Interviewer: The target is a DUF402 domain-containing protein from Deinococcus, possibly just one domain of it: MKKKCFDHRNWHRTTSDEQHIYNLLDGILVDYLAGEVTKPLVVSSCGVQMTVLDSFHRWIHWAPTGAHHALTVQLDAQDRPIQFYIDINHSNAVSEDGLPYGMDLYLDVVALTEGWQVKTAEIIDGDELEEAISQGRVSPELAEFAWMQARNVHALLLNQAFEDLLVVQKHLKDHPRRVFWEATPTA

The starting minibinder is: RREEEEEEEEETFSELEIFFQSFLESLANLVRVFFEEGGGISEEEVEEAVRKFFRYQMQELEVFLSQAQ

Structure prediction before any mutation:
């Protein structure tokens, strides 16, 4: 297992950013807003290359308490979805500093978006989990559990039934993007 | 295949010890949020959050119970 923290403050790709943590009863939400991005992040998912971080993009992390997955919604500068990215975790936890992190079981599920609908989805990084099994870092039983969680998330995404996306949509409705350069200095 | 930062673990715990550590931490966080945000939280919302939490945890606990024998 490996620790993965949902903290992007002072990311080397950006010249500025803003991050807020929301402690909800049933999970922790991290709302990250990039300022100017000097090194965009380009990924390939489901055979499609896309830029998931560029200037004024927004990432929302949603880590449901006790769940074995955590959602990242990668948004463009207009809060439109680019990709849904789901980590498969042994556990979701909180550091002493209040930062959410996951104990990663290596598998991830990625989805191409059409608005807030899932166009297609793919389970990835199965080779990393196989390597972890061979090195004794994960038991075969826990690895089988990780695959079960990944297949469940994948099926929910394809059926337009992954309700974690509704949590993020509600958050965005309640926390609209501000006109940062005008409003922030005067408030 | 991801673009990320590296956080490394310190010592090895058994998978069962890690399960109990994460269970207790997650439960403590749920309780803390209830007391810190309690003004707007109904009894029904609390019951649903607790029910969901235990549902997730039971899925993993069954792995360890199948190993215990």
């Amino acid at each position: 297992m490996k620790k993965k923290c949902f903290d992007h403050r002072n990311w080397h790709r950006t010249t500025s950013d803003e991050q807020h943590i929301y402690n909800l009863l049933d999970g922790i939400l991290v709302d990250y807003l990039a300022g100017e991005v000097t090194k965009p992040l380009v990924v390939s998912s489901c055979g499609v290359q896309m830029t998931v971080l560029d200037s004024f993009h927004r990432w929302i992390h949603w880590a449901p308490t006790g769940a074995h997955h955590a959602l990242t919604v990668q948004l463009d500068a207009q809060d439109r979805p680019i990709q849904f990215y789901i980590d498969i975790n042994h556990s979701n936890a909180v550091s002493e500093d209040g930062l959410p992190y996951g104990m990663d079981l290596y598998l991830d599920v990625v989805a191409l978006t059409e608005g807030w609908q899932v166009k297609t989805a793919e389970i990835i990084d199965g080779d990393e989990l196989e390597e972890a099994i061979s090195q004794g870092r994960v038991s075969p039983e826990l690895a089988e559990f990780a695959w079960m969680q990944a297949r469940n998330v994948h099926a929910l995404l394809l059926n337009q039934a992954f309700e974690d996306l509704l949590v993020v949509q509600k958050h965005l409705k309640d926390h609209p993007r501000r006109v940062f350069w005008e409003a922030t200095p005067t408030a | 295949r991801r673009e990320e930062e590296e956080e490394e673990e310190e010592e090895t715990f058994s998978e069962l010890e890690i399960f109990f550590q994460s269970f207790l931490e997650s439960l403590a966080n749920l309780v803390r949020v209830f007391f810190e945000e309690g003004g707007g939280i109904s009894e029904e919302e609390v019951e649903e959050a607790v029910r969901k939490f235990f549902r997730y945890q039971m899925q993993e606990l069954e792995v360890f119970l199948s190993q215990a024998q």

Designer: All structures and binding effects here are computed, not measured.

Interviewer: Binder Y56, in helix 2, lies against target G66, A67 and H69, and its backbone hydrogen-bonds to H68. Is Y56K likely to reinforce the interaction?

Designer: No, it likely undermines it, so the baseline stands. The mutant cannot be placed reliably on the target. A flexible, charged lysine is probably a poor substitute for a flat ring on this loop.

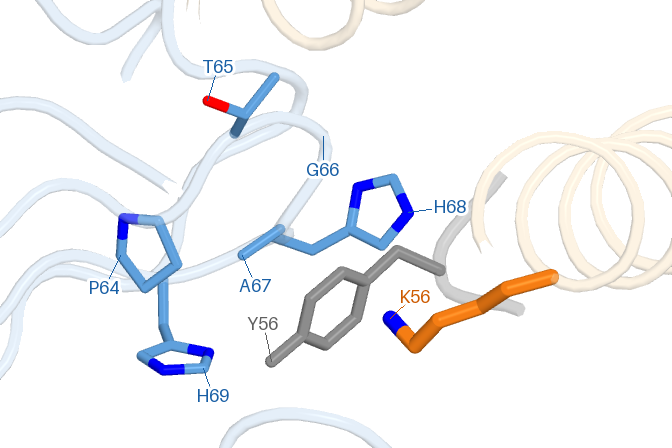
Y56K overlaid on the earlier pose beside target residues P64 to H69, with the old side chain gray, the new one orange and the target blue. The close-ups each come from a single predicted structure, whose polar contacts are dashed; the text counts only contacts that most of the models share.

Interviewer: Binder N29, in helix 1, has no consistent target contact. Is N29R beneficial, detrimental or neutral?

Designer: Beneficial, by prediction, and it joins the baseline. Arginine hydrogen-bonds to target T65 and the backbones of L24 and G27, and rests against I28. Its length and multiple donors seem to satisfy acceptors that asparagine cannot reach.

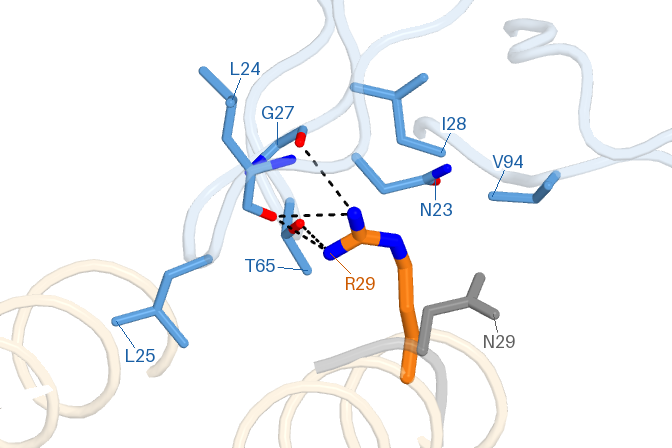
N29R with target L24, G27, I28 and T65.

Interviewer: Binder F53, in helix 2, covers target T65 and G66. What happens to binding with F53T?

Designer: It probably deteriorates, and F53 stays. Threonine only grazes those residues, and an extra bond from binder R29 to the target L25 backbone does not compensate. Glycine leaves the loop's backbone exposed, which a broad ring presumably covers better.

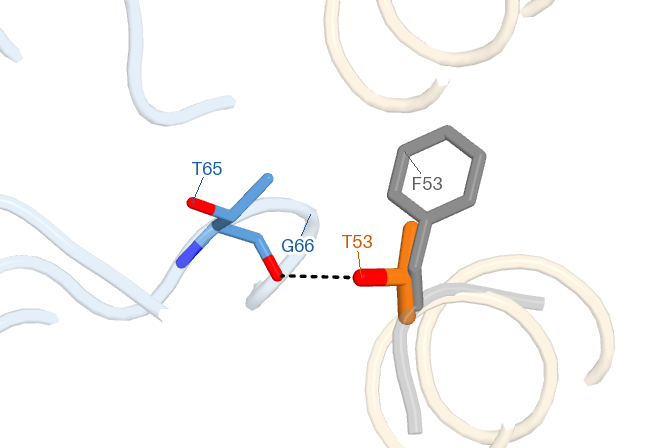
F53T with target T65 and G66.

Interviewer: Binder E5, in the N-terminal tail, has no stable contact, while Y56 lies on the target's G66 loop. Does E5Q/Y56S retain, exceed or fall short of the baseline's binding?

Designer: It is predicted to fall far short, with no dependable pose, and is dropped. Losing the ring is the likelier cause, given Y56K, but this mutant cannot separate the two edits.

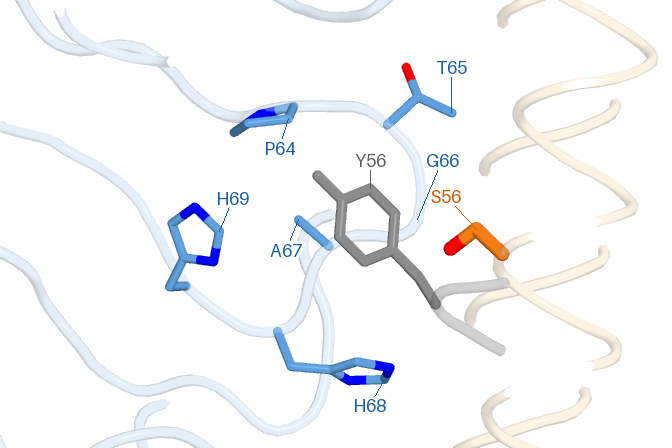
Y56S with target residues P64 to H69.

Interviewer: Binder E37, in helix 1, makes no lasting contact. Is E37Q likely to strengthen the interaction?

Designer: Yes, likely so, and it is carried forward. Glutamine hydrogen-bonds to the backbone of target N23. Its amide can donate to a carbonyl, which charged glutamate cannot, and that may explain the gain.

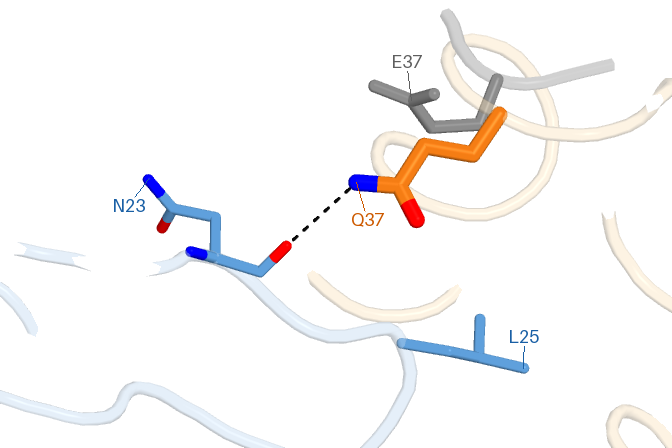
E37Q with target N23 and L25.

Interviewer: Binder E10, in the tail, brushes target M1 and K2. E15, in helix 1, hydrogen-bonds to the side chain and backbone of target S139 and leans on L142. How would you label E10I/E15A?

Designer: Strongly detrimental in the prediction, so both glutamates stay. No trustworthy pose emerges. Alanine cannot make those side-chain bonds, which makes E15A the suspect, though E10I may contribute.

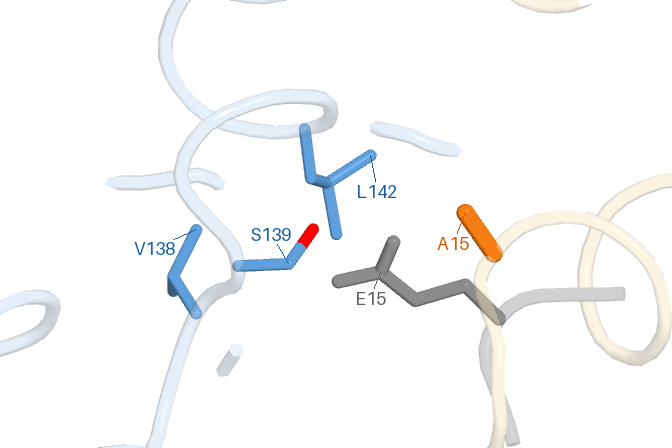
E15A with target V138, S139 and L142.

Interviewer: Binder S26, in helix 1, skims target T65, G66 and N92. I41, in the loop between the helices, rests on target L25. What does S26N/I41Y do to binding?

Designer: Binding probably improves, and both enter the baseline. N26 sits against target T65 and hydrogen-bonds to the N92 backbone. Y41 keeps the L25 contact and adds a bond to its backbone. The binder's tail also gains contacts, while its R29 loses a bond to target N23 and its Y56 leaves H69. Both new side chains plausibly help by reaching backbone groups, but neither can be credited alone.

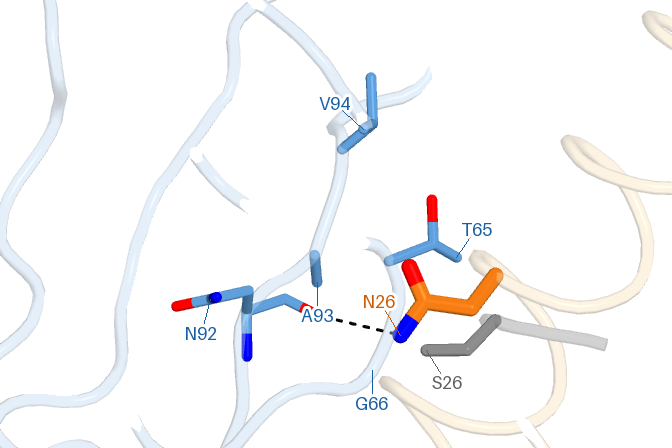
S26N with target T65, G66 and N92.

Interviewer: Binder R1, at the tail's tip, now hydrogen-bonds through its backbone to target Y85. How does R1I compare with the baseline?

Designer: It is expected to retain about the same binding and is not adopted. Isoleucine keeps that bond and nestles against target W59 and Y85, while binder E4 and E5 lose contacts. The tail may simply trade one arrangement for another.

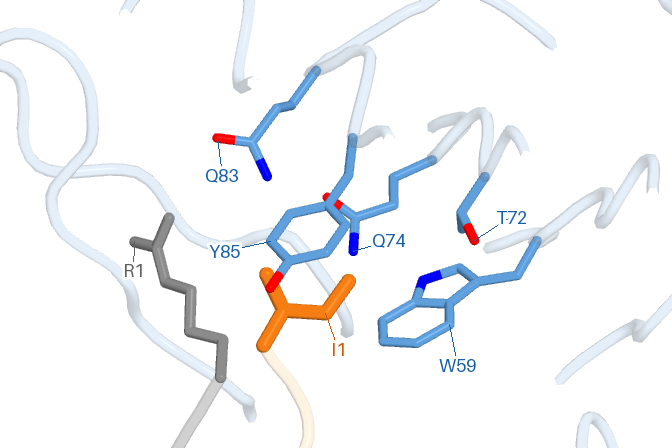
R1I near target W59 and Y85, with the old binder overlaid on the new pose.

Interviewer: Binder E3, also in the tail, touches target V43. Is E3I likely to reinforce the interaction?

Designer: No, it likely leaves it as is, and E3 stays. Isoleucine lies against target W59, T72 and Y85, but binder R2 comes near the like-charged target K2. Hydrophobic contact from a presumably mobile tail seems to earn little.

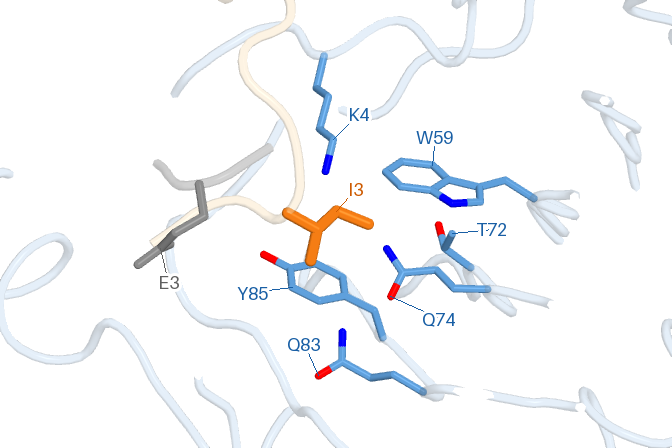
E3I near target W59, T72 and Y85, with the old binder overlaid on the new pose.

Interviewer: Binder E45, in helix 2, only just reaches target L25. Which label fits E45R?

Designer: Neutral, as modelled, so the baseline is unchanged. Arginine rests on target L25 and forms a salt bridge with D26, while several tail contacts disappear. A salt bridge at an interface's edge competes with water, which may limit its value.

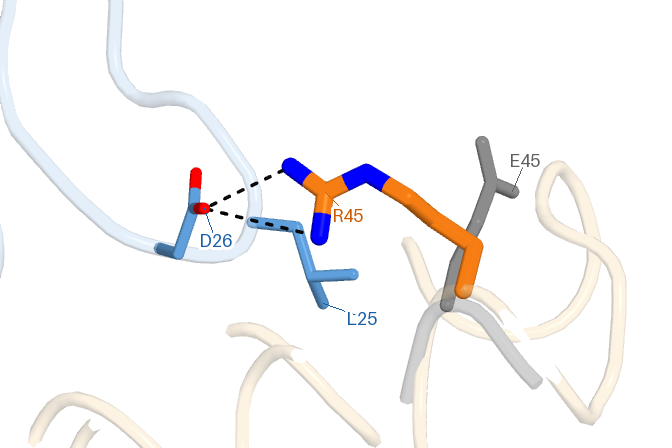
E45R with target L25 and D26.

Interviewer: Binder E15 now touches target M1, S139 and L142, hydrogen-bonds to S139, and bonds through its backbone to H90. What happens with E15K?

Designer: Binding probably deteriorates, and E15 is kept. Lysine finds no stable partner, the pose shifts, and binder E48 approaches the like-charged target E163. Together with the alanine mutant, this suggests the position needs glutamate's hydrogen-bond acceptors facing target S139.

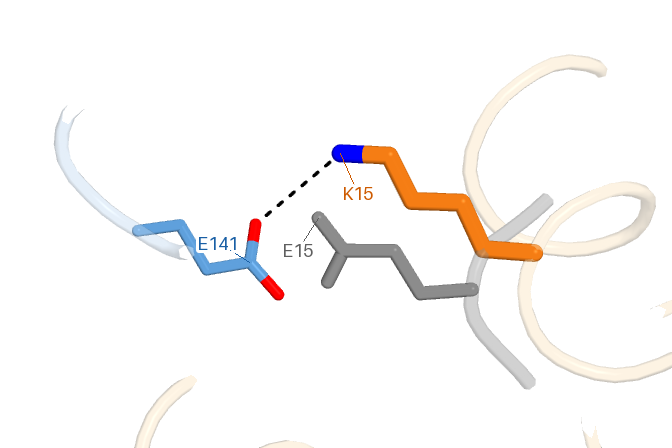
E15K near target E141, with the old binder overlaid on the new pose.

Interviewer: Binder Y56 now lies on target G66, A67 and H68, with its backbone still bonded to H68. Does Y56F match, exceed or fall short of the baseline?

Designer: It falls far short in the prediction, so tyrosine stays. Phenylalanine keeps only the G66 contact, and other contacts rearrange. A ring alone is apparently insufficient. The hydroxyl seems to matter, but the lost hydrogen bond comes from the binder's backbone, so the contacts do not show why.

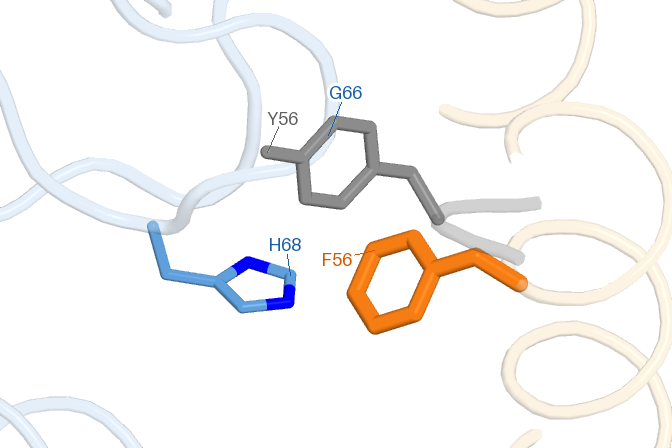
Y56F near target G66 and H68, with the old binder overlaid on the new pose.

Interviewer: Binder R1 still has its backbone bond to target Y85. Is R1N likely to strengthen the interaction?

Designer: No, it likely stays about the same, and the edit is set aside. Asparagine holds no consistent contact, and other tail contacts vanish too. With R1I, this suggests the tip contributes little.

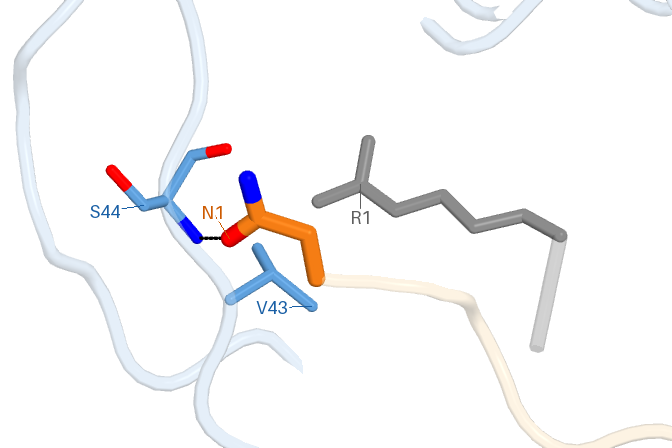
R1N near target V43 and S44, with the old binder overlaid on the new pose.

Interviewer: Binder L30, in helix 1, presses on target T65. Is L30M beneficial, detrimental or neutral?

Designer: It is predicted to be beneficial and joins the baseline. Methionine touches the same T65. Binder V46 gains contact with target L25, R29 exchanges its bond to the target G27 backbone for one to N23, and E5 loses its contacts. The unbranched side chain may let its neighbours settle better, though the contacts give no clear explanation.

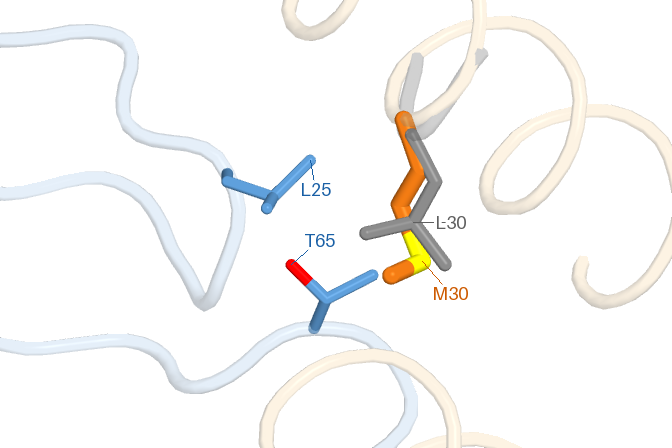
L30M with target L25 and T65.

Interviewer: Binder E7, in the tail, grazes target K3 and K4. What does E7L do to binding?

Designer: It probably stays level, and E7 remains. Leucine merely brushes target K3, K4 and C5, so neither side chain seems engaged enough to matter.

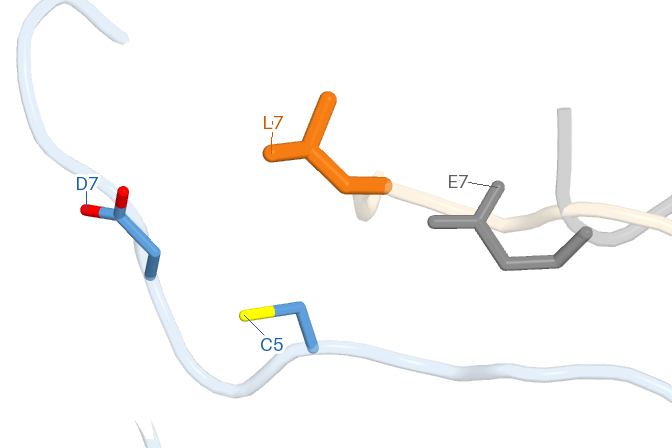
E7L near target C5 and D7, with the old binder overlaid on the new pose.

Interviewer: Which design comes out best overall?

Designer: The one carrying S26N/N29R/L30M/E37Q/I41Y, predicted to bind far better than the start, with a confidently modelled interface: RREEEEEEEEETFSELEIFFQSFLENLARMVRVFFEQGGGYSEEEVEEAVRKFFRYQMQELEVFLSQAQ

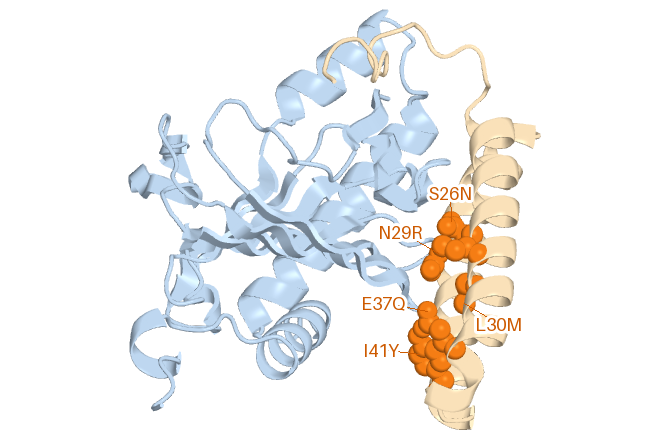
The final complex, with the target pale blue, the binder pale orange and side chains that differ from the start as orange spheres.

Interviewer: What does this target want from a binder?

Designer: The predictions favor aromatic cover for the target's T65 to H68 loop, from phenylalanine at binder position 53 and specifically tyrosine at 56, plus glutamate at 15 facing target S139. They also favor side chains that hydrogen-bond to the target's backbone: binder R29 and Q37 along target N23 to L25, and, as a pair, binder N26 and Y41 at target N92 and L25. Methionine is preferred to leucine at binder position 30, beside target T65.

Binder V33, V46 and A49 surround target L25, I18 meets target M1 and H90, and Q59, E60, V63 and Q67 line the target's H68, H90 and E141 to Q149 surface, though none of these binder positions is varied here.

The predictions argue against shrinking binder F53, replacing Y56 even with phenylalanine, or reversing the charge of E15. Extra hydrophobic contacts in the tail and a peripheral salt bridge to target D26 bring no predicted gain.